Our target is a toxin of the RelE/ParE family from a Bacteroidota bacterium, the poisonous half of a type II toxin-antitoxin pair. The binder is an antibody Fv, a heavy and a light variable domain. Every structure and every change in binding described here is a model's prediction; none of it has been observed in an experiment.

The target sequence: MVEIRWLKEALDDMKDIHGYIARDSKSYARRQVVQLTDKVQILKTRILIGKIVEEVSREDIREIVHGHYRIIYRIVNDKRVDVLFVHHGARDIHRRLKDV

The starting design, heavy chain then light chain: VH: QVQLKESGPGLVAPSQSLSITCTVSGFSRTGYYDHWVRQPPGKGLEWLGVIDDDGNTKYNSALMSRLSINRDNSKSQVFLKLNSLQTDDTAIYYCARVEKDNYIGIDYWGQGTLVTVSA VL: DIQMTQSPASLSASVGETVTITCRASENIDLPLAWYQHKQGKSPQLLVYNMFFLEEGVPSRFSGSGSGTQFSLKINSLQPEDFGSYYCQHYENGIFTFGGGTKLEIK

Predicted starting complex, target first:
């Protein structure tokens, strides 16, 4: 089974998503972060399921979409993926991708 | 509001069977799984098994030969049966709920019911 | 099967201190890790889900962290009501695995 590692920036993104939504609904905030986490679980068995992130066009940088969010991950090797960002699709991502 | 309440026999002799009923209220039976957990005296929590909203079960591998879980959605009840009791089956038994396809863990627990296995 | 090993098995600390409880998985796991508080005579209560999110009503002095096989629950500025037992729990494919527990005693 593939190891999934959530990098610090991705964890911070998840906390920001929760905090933003929780201003209006703590219950919905909880559900959103759980659903994002659940989407990532598929990478345990199917690391190529995400499409290549067009902005960088690298085979090892892929995304899964959930609602308005892009979950950006890197395939480190056949036994490990790193979740790099959880990015809101309406926001410009190019700055975040410069150093991947 | 969400409630879960266990009802069990209290005292049971070794080699007999234990039957515990969990009565639930305050939530839809579709979309929720029912779990059973126990805690022997002076020991930690031990997961026993789960029944999903379609009636499929998974059990703790150490207990699966003696254990069955069933549910009756029309009565809002979940049942635990443990056969061939031994004294080390003495524990507080909890029923618990988990939302389907959700990784948050157990959000609601019953009060627990003490079952003592003794001659 | 994944096994969860907690340490320490028991811990004594004073009110106002900060403590850390550790849980180790037998193989790499991800965010589906929860922490529970269990006080004698009460049902267990969820504190942390998905490794680091606080359940509703849980004080901010609690925090979860970790990655790979190593996970921690930190309690800042201990209060008298924090006395009790703490359990980590991993879940995968409908199967729950609890750690052995940590008993926190207030000096």
């Amino acid at each position: 089974m593939v190891e999934i590692r959530w990098l610090k920036e991705a964890l911070d993104d998840m906390k920001d998503i929760h905090g933003y939504i929780a201003r209006d609904s703590k219950s919905y905030a909880r559900r959103q972060v759980v659903q994002l986490t659940d989407k990532v679980q598929i990478l345990k068995t199917r690391i190529l399921i995400g499409k290549i992130v067009e902005e960088v066009s690298r085979e090892d940088i892929r995304e899964i979409v959930h609602g308005h969010y892009r979950i950006i991950y890197r395939i480190v090797n056949d036994k490990r993926v790193d979740v790099l960002f959880v990015h809101h699709g309406a926001r410009d991502i190019h700055r975040r991708l410069k150093d991947v | 509001q969400v409630q879960l309440k266990e009802s069990g026999p209290g005292l049971v002799a070794p080699s007999q069977s234990l039957s515990i009923t969990c009565t639930v209220s305050g939530f839809s039976r579709t979309g929720y799984y029912d779990h059973w957990v126990r805690q022997p005296p002076g020991k930690g929590l031990e997961w026993l098994g789960v029944i999903d909203d379609d009636g499929n079960t998974k059990y703790n591998s150490a207990l699966m030969s003696r254990l069955s879980i069933n549910r009756d959605n029309s009565k809002s009840q979940v049942f635990l049966k443990l056969n061939s009791l031994q004294t080390d089956d003495t524990a507080i038994y909890y029923c618990a709920r988990v939302e389907k396809d959700n990784y948050i863990g157990i959000d609601y627990w019953g009060q627990g019911t003490l079952v003592t296995v003794s001659a | 099967d994944i096994q969860m090993t907690q340490s320490p098995a028991s811990l004594s600390a004073s009110v106002g201190e900060t403590v850390t409880i550790t849980c180790r998985a037998s193989e790499n796991i991800d965010l589906p890790l929860a922490w529970y508080q269990h006080k004698q005579g009460k049902s267990p209560q969820l504190l942390v889900y998905n490794m680091f999110f606080l359940e509703e009503g849980v004080p901010s002095r609690f925090s979860g962290s970790g990655s790979g096989t190593q996970f921690s629950l930190k309690i800042n500025s201990l209060q008298p009501e924090d006395f009790g037992s703490y359990y980590c729990q991993h879940y995968e494919n409908g199967i729950f695995t609890f750690g052995g527990g940590t008993k926190l005693e207030i000096k």

Residues are numbered sequentially along each chain, not by an antibody scheme. In the starting model the light chain does most of the work. Its Phe52 and Phe53, in CDR-L2, sit on a greasy patch of the target's helices: Phe52 against target Leu11 and the chain of Lys15, Phe53 among Met14, Lys15, His18 and Val33. Light Leu31, in CDR-L1, covers target Trp6 and Thr37, and light Asn28 rests on Glu3. Light Tyr49, a framework residue, lies over Arg30 and Val34, while light Asn50 hydrogen-bonds to Thr37.

Around this core sits a ring of charge. Light Asp30 and Glu92 pair with target Lys44, light Glu55 with Arg30, and light Glu56 with Lys26. The heavy chain contributes through CDR-H3, where Glu99 pairs with target Arg31 and Ile104 lies against Arg30. This is our first parent sequence.

## Step 1: light N28L + F52R + E55S

We make three light-chain edits together, and the predicted effect is negative. In the parent sequence Asn28 rests on target Glu3, Phe52 covers Leu11 and Lys15, and Glu55 pairs with Arg30. For the edited design the model gives no pose it can trust, so we cannot say what replaces those contacts. Arginine beside Lys15 would put like charges together, a possible reason, but three edits at once leave the blame open. The parent sequence stays.

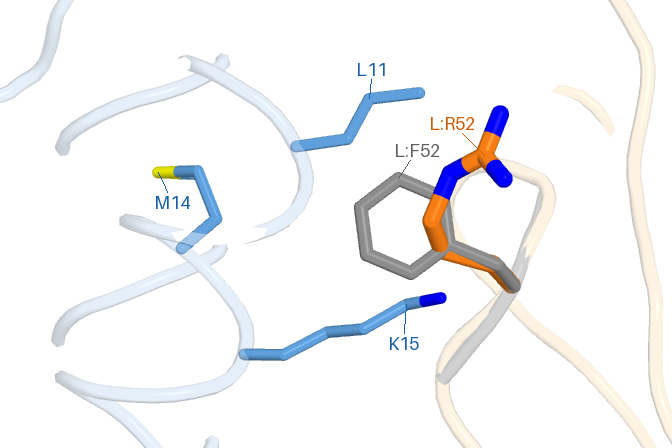
Light F52R laid onto the earlier pose, near target Leu11, Met14 and Lys15, with the old side chain in gray, the new one in orange and target residues in blue. Here and below, any dashes link polar atoms that lie close in one sampled model; only those that persist from model to model count as bonds in the text.

## Step 2: light E56K

Here a CDR-L2 acid becomes a base, and the predicted effect is neutral. Glu56 forms a salt bridge with target Lys26; Lys56 has no lasting contact with the target at all. Losing an ion pair at no visible cost suggests that this one, at the rim, adds little to predicted binding. The parent sequence is unchanged.

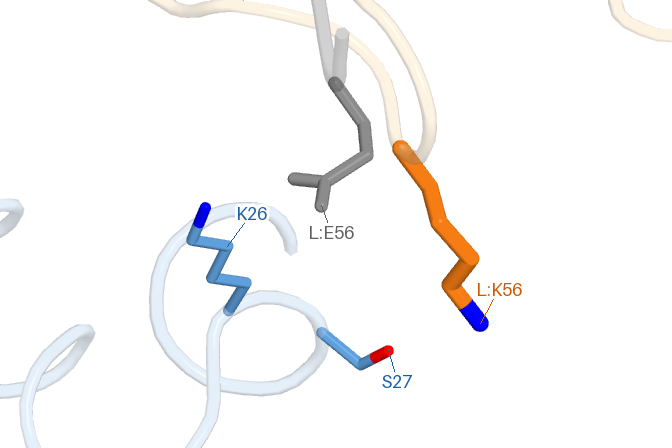
Light E56K beside target Lys26 and Ser27.

## Step 3: heavy I104D + light L31E + light F53Y

One edit falls in CDR-H3, one in CDR-L1 and one in CDR-L2. Together their predicted effect is negative. The parent side chains are all greasy: heavy Ile104 against target Arg30, light Leu31 on Trp6 and Thr37, light Phe53 among Met14, Lys15, His18 and Val33. Again the model does not settle on a reliable pose. Two of the edits swap a greasy side chain for an acid, which probably costs burial, yet nothing here separates them from F53Y. We keep the parent sequence.

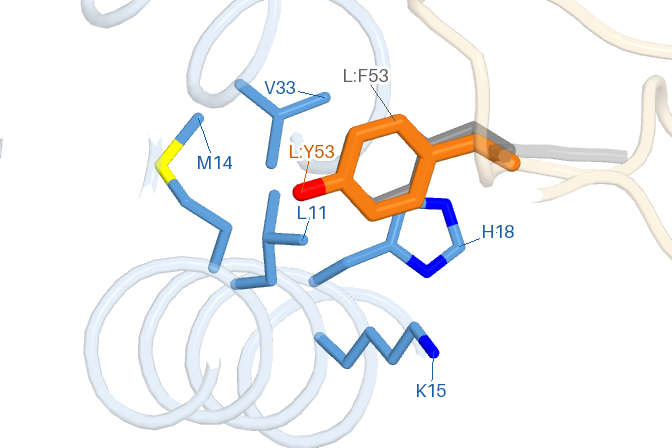
Light F53Y laid onto the earlier pose, near target Leu11, Met14, Lys15, His18 and Val33.

## Step 4: light D30M

This edit trades an acid in CDR-L1 for a long greasy side chain, with a neutral predicted effect. Asp30 hydrogen-bonds to target Gln41 and pairs with Lys44. Met30 gives up both and lies against Ile4 instead. Perhaps the new greasy contact makes up for the lost polar ones. The parent sequence keeps Asp30.

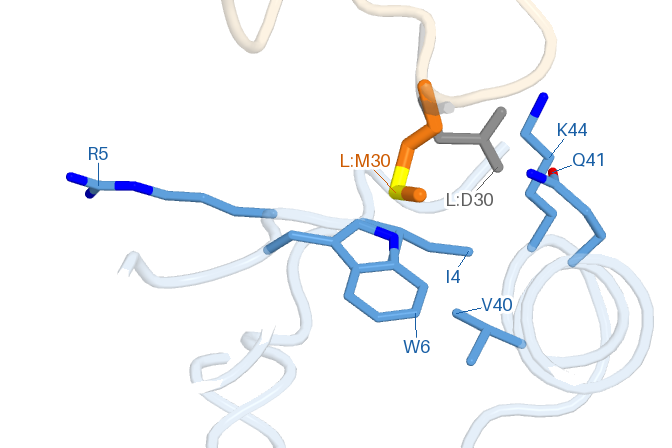
Light D30M with target Ile4, Arg5, Trp6, Val40, Gln41 and Lys44.

## Step 5: light F52R

Now the arginine edit from step 1 stands alone, and the predicted effect is negative. Phe52 gives target Leu11 and Lys15 a broad greasy surface; with Arg52 the model once more finds no dependable pose. So this edit is enough by itself for a setback like that of step 1, though the other two may also have contributed. The likely trouble is a positive charge brought up to Lys15 and a greasy neighbor. Phe52 remains in the parent sequence.

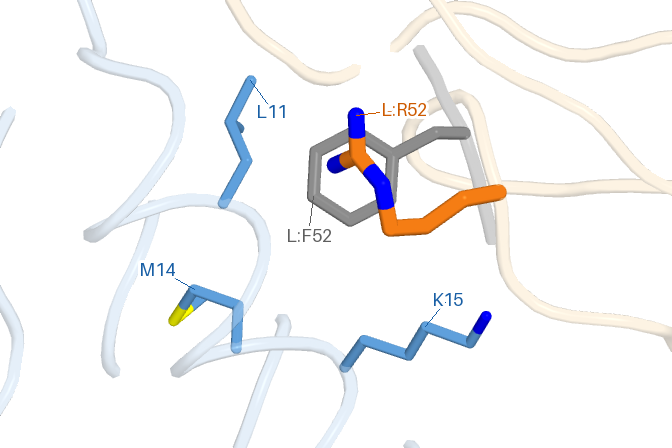
Light F52R, tested alone, near target Leu11, Met14 and Lys15.

## Step 6: light F53I

The neighboring phenylalanine becomes isoleucine: still greasy, but smaller and no longer aromatic. The predicted effect is negative. Phe53 reaches target Met14, Lys15, His18 and Val33, and the model cannot place Ile53 with confidence. A smaller side chain probably fills this site less well, so greasiness alone seems not to be enough. The edit is dropped.

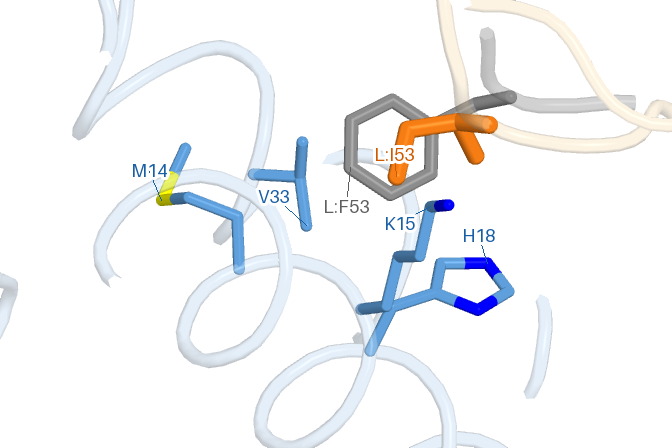
Light F53I among target Met14, Lys15, His18 and Val33.

## Step 7: light N28K + Y49A + F53W

With these three light-chain edits, the predicted effect is negative. Asn28 rests on target Glu3, Tyr49 lies over Arg30 and Val34, and Phe53 fills the site we have just seen. No trustworthy pose comes back. Y49A removes a large aromatic surface, which may well hurt, but the combination cannot tell us whether tryptophan at 53 would be acceptable by itself. The parent sequence stands.

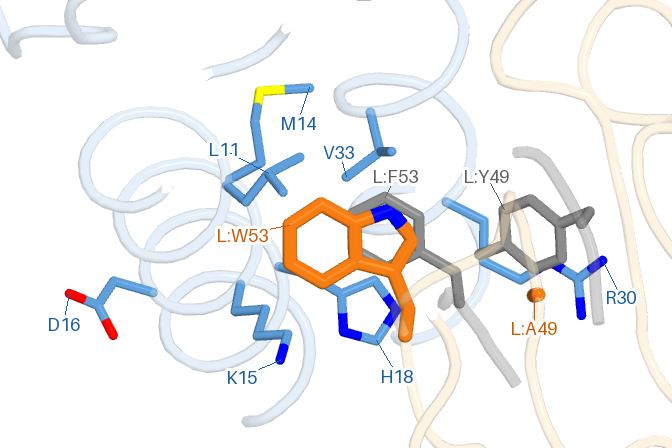
Light F53W and Y49A near target Leu11, Met14, Lys15, Asp16, His18, Arg30 and Val33.

## Step 8: heavy Y103I

We return to CDR-H3 and replace a tyrosine with isoleucine. The predicted effect is strongly positive. Yet the contacts hardly show why: Tyr103 only grazes target Val34, and so does Ile103. The one recorded gain is elsewhere, where light Pro32 now rests on Thr37. That seems small for so large a change, so the cause stays open. Heavy Ile103 joins the parent sequence.

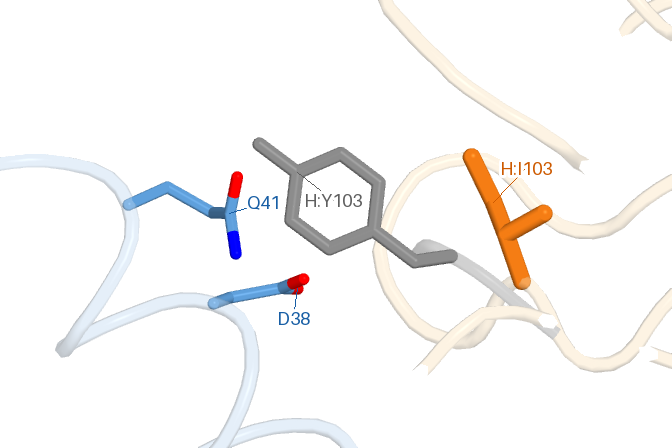
Heavy Y103I near target Asp38 and Gln41.

## Step 9: light L31Y

This edit puts an aromatic ring with a hydroxyl in the middle of CDR-L1, and the predicted effect is strongly negative. In the current parent sequence Leu31 covers target Trp6, Leu11 and Thr37; Tyr31 keeps only Thr37. The whole pose shifts, and with it go the hydrogen bonds from light Asn28 to Glu3 and from light Asp30 to Gln41, as well as the contact of light Pro32 with Thr37. Tyrosine is probably too bulky for the space leucine fills. Leu31 stays.

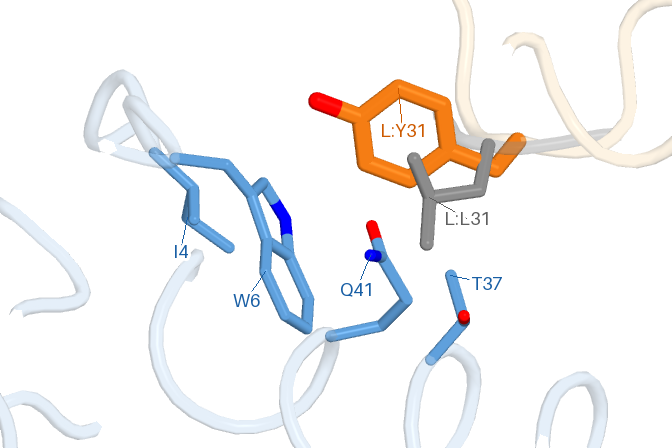
Light L31Y with target Ile4, Trp6, Thr37 and Gln41, the old binder laid onto the new pose.

## Step 10: heavy E99D + light Y49V + light F52K

One heavy and two light edits go in together, and the predicted effect is strongly negative. In the parent sequence heavy Glu99 just grazes target Arg31, light Tyr49 hydrogen-bonds to His18 and lies on Arg30, and light Phe52 covers Leu11 and Lys15. The edited design has no pose worth reading. Lysine at 52 again brings positive charge to Lys15, a plausible part of the problem, but the three edits cannot be separated. None is kept.

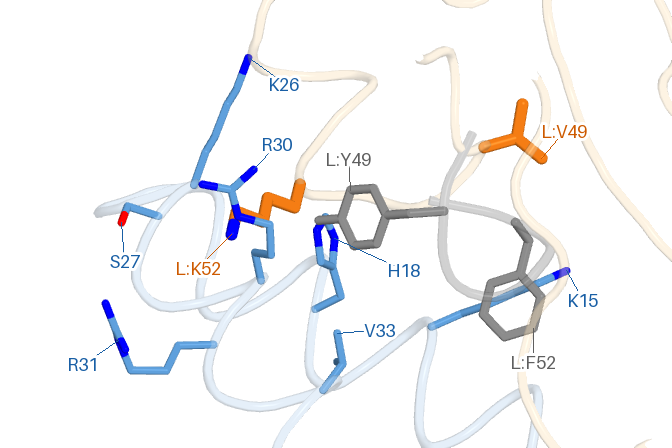
Light F52K and Y49V laid onto the earlier pose, near target Lys15, His18, Lys26, Ser27, Arg30, Arg31 and Val33.

## Step 11: light F52M

The same CDR-L2 position now receives methionine, and the predicted effect is positive. Met52 holds on to both of Phe52's partners, target Leu11 and Lys15, and the neighboring light Met51 now reaches Leu11 too. Methionine is greasy, uncharged and flexible, which probably suits a site made of a leucine and the chain of a lysine. Light Met52 is carried forward alongside heavy Ile103.

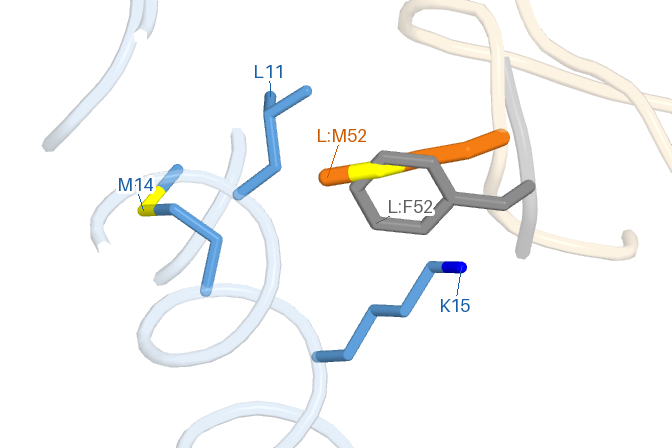
Light F52M over target Leu11, Met14 and Lys15.

## Step 12: heavy I104Y

In CDR-H3, isoleucine gives way to tyrosine, and the predicted effect is neutral. The contacts change a good deal. Ile104 lies against target Arg30; Tyr104 moves to Val34, Thr37 and Asp38, with hydrogen bonds to Asp38's side chain and backbone. Nearby, heavy Asp101 meets Arg31, while heavy Asn102 touches Arg30 and hydrogen-bonds to the backbone of Arg31. More contacts bring no predicted gain, and the model does not show what offsets them. Ile104 is kept.

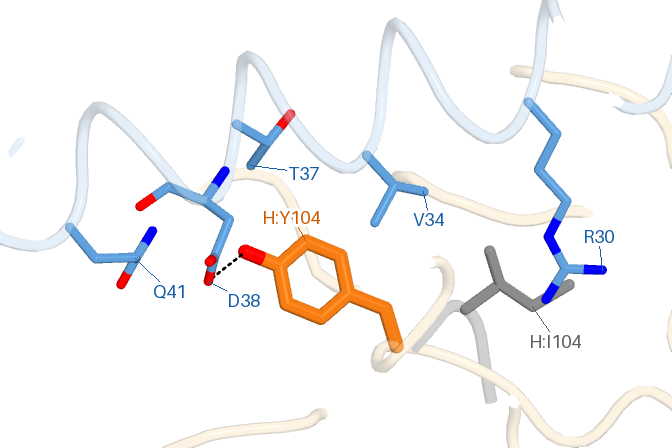
Heavy I104Y with target Arg30, Val34, Thr37, Asp38 and Gln41.

## Step 13: light Y49D

Here the framework tyrosine becomes aspartate, alone this time, and the predicted effect is strongly negative. Tyr49 hydrogen-bonds to target His18 and lies over Arg30 and Val34. Asp49 yields no reliable pose. An acid near Arg30 might sound attractive, but the small, charged side chain cannot supply tyrosine's broad aromatic surface, and that is probably the greater loss. The parent sequence keeps Tyr49.

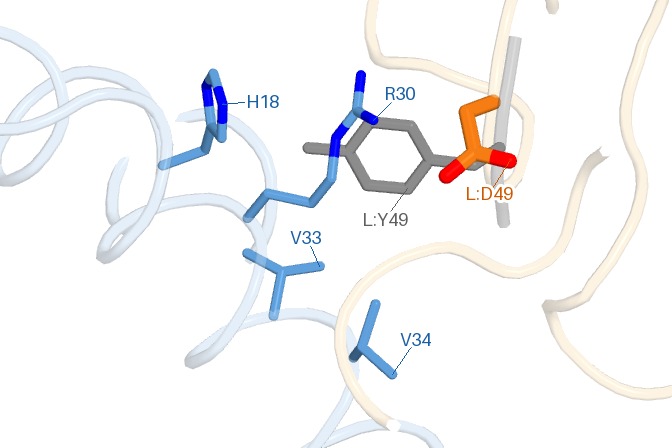
Light Y49D near target His18, Arg30, Val33 and Val34.

## Step 14: heavy N102D + light D30G + light E55F

These three edits span CDR-H3, CDR-L1 and CDR-L2, and their combined predicted effect is positive. Heavy Asn102 only skims target Arg30, Arg31 and Val34, whereas Asp102 pairs with Arg31 and hydrogen-bonds to Gln35, though it also sits near the like charge of Asp38. Light Gly30 gives up Asp30's links to Gln41 and Lys44, but the backbone of light Ile29 now bonds to Gln41, and light Pro32 reaches Gln41 too. Light Phe55 loses Glu55's pairing with Arg30, and light Asn28 loses its bond to Glu3. The new salt bridge may help, but the gain belongs to the set. All three edits enter the parent sequence.

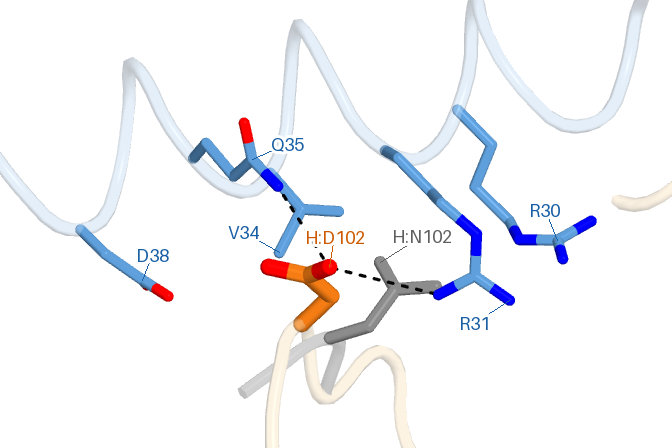
Heavy N102D with target Arg30, Arg31, Val34, Gln35 and Asp38.

## Step 15: light N50L

A polar CDR-L2 residue becomes greasy, and the predicted effect is neutral. Asn50 hydrogen-bonds to target Thr37 and rests on it; Leu50 stays on Thr37 and adds Val33 and Val34. Heavy Asp102 also gains a salt bridge with Arg30, leaving Gln35 and moving away from Asp38. Greasy contact seems to stand in for the lost hydrogen bond. Asn50 stays.

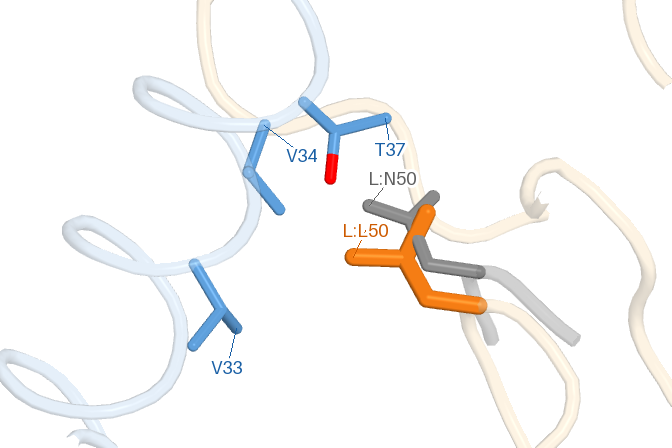
Light N50L with target Val33, Val34 and Thr37.

## Step 16: heavy D102I

This edit replaces the recently added CDR-H3 acid with isoleucine, and the predicted effect is neutral. Asp102's salt bridge with target Arg31 and its hydrogen bond to Gln35 disappear, along with its closeness to Asp38. Ile102 lies against Arg31, Val34 and Gln35 instead. Greasy contact and relief from a like charge may balance the lost polar links, so the acid looks workable rather than essential. The parent sequence keeps Asp102.

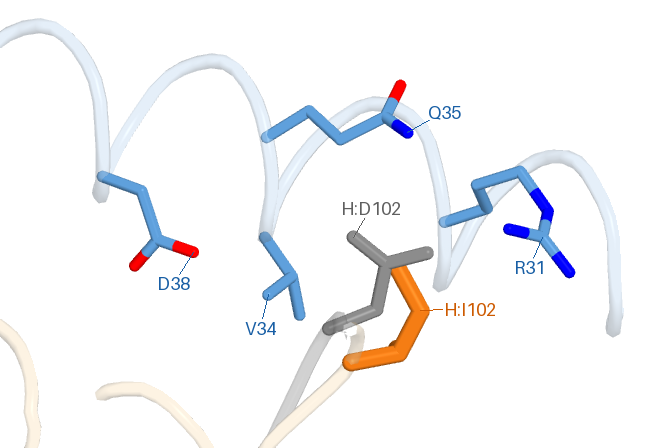
Heavy D102I with target Arg31, Val34, Gln35 and Asp38.

## Step 17: light L31Q + N50V + F53P

Three light-chain edits enter the core of the interface, and the predicted effect is strongly negative. Leu31 covers target Trp6, Leu11 and Thr37, but Gln31 makes only passing contact. Val50 loses Asn50's hold on Thr37 and turns to Leu11. Pro53 keeps His18 but loses Met14 and Val33. The pose shifts, and new contacts, such as heavy Asp102 with Arg30, do not rescue it. Lost greasy coverage is the likely theme, with no single edit to blame. The parent sequence is unchanged.

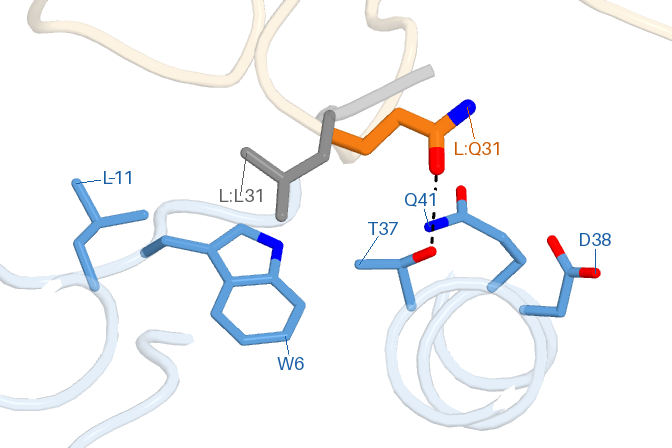
Light L31Q with target Trp6, Leu11, Thr37, Asp38 and Gln41.

## Step 18: light P32S

In CDR-L1, proline becomes serine, and the predicted effect is negative. Pro32 rests on target Thr37 and Gln41, while Ser32 has no lasting contact. Two neighbors let go as well: light Asn28 loses its hydrogen bond to the backbone of Ile4, and the backbone of light Ile29 loses its bond to Gln41. The smaller, more polar serine probably covers this spot poorly. Pro32 stays.

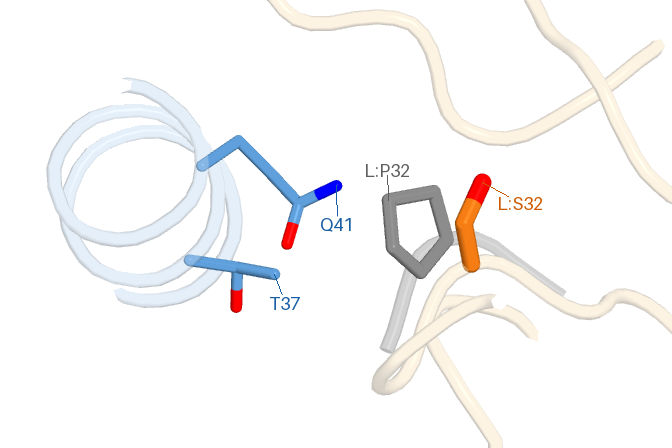
Light P32S near target Thr37 and Gln41.

## Where we arrive

The overall best is the parent sequence set at step 14. It carries heavy N102D and Y103I with light D30G, F52M and E55F, and its predicted improvement over the starting design is large. The model is confident of this interface, but whether the design really binds is unknown.

The best design, heavy chain then light chain: VH: QVQLKESGPGLVAPSQSLSITCTVSGFSRTGYYDHWVRQPPGKGLEWLGVIDDDGNTKYNSALMSRLSINRDNSKSQVFLKLNSLQTDDTAIYYCARVEKDDIIGIDYWGQGTLVTVSA VL: DIQMTQSPASLSASVGETVTITCRASENIGLPLAWYQHKQGKSPQLLVYNMMFLFEGVPSRFSGSGSGTQFSLKINSLQPEDFGSYYCQHYENGIFTFGGGTKLEIK

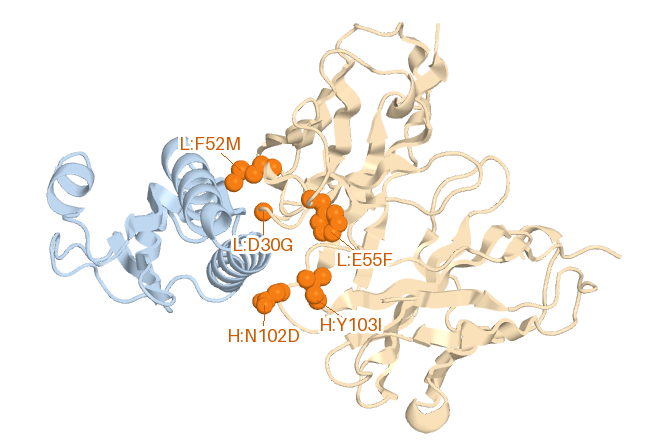
The whole final complex, with the target in pale blue, the binder in pale orange and the side chains that differ from the start as orange spheres.

## What this target wants from a binder

The predictions favor a greasy, well-fitted light-chain core. At light 52, over target Leu11 and Lys15, they favor an uncharged, flexible side chain: methionine improves on phenylalanine, arginine alone does harm, and lysine appears only in a failing set. At light 53, among Met14, His18 and Val33, phenylalanine is the best seen. Isoleucine alone is worse; tyrosine, tryptophan and proline fail only in company, so their own effects are uncertain.

Light 31 wants leucine over Trp6, Leu11 and Thr37. Tyrosine there is strongly unfavorable, while glutamate and glutamine come only in failing sets. Light 49 wants tyrosine, for His18, Arg30 and Val34: aspartate is strongly unfavorable, and alanine and valine are untested alone. Light 32 favors proline over serine.

Other positions are more forgiving. Light 50 accepts asparagine or leucine, and light 56 accepts glutamate or lysine. Light 30 tolerates methionine in the starting design, and glycine there belongs to a helpful set. In CDR-H3, isoleucine at 103 brings a large predicted gain that the contacts don't explain; 104 takes isoleucine or tyrosine, and 102 takes aspartate or isoleucine.

The target's arginines and lysines invite acids, but the predictions don't reward every salt bridge. What they favor is to protect the greasy core first, keep positive charge away from Lys15, and treat the charged rim as the place to experiment.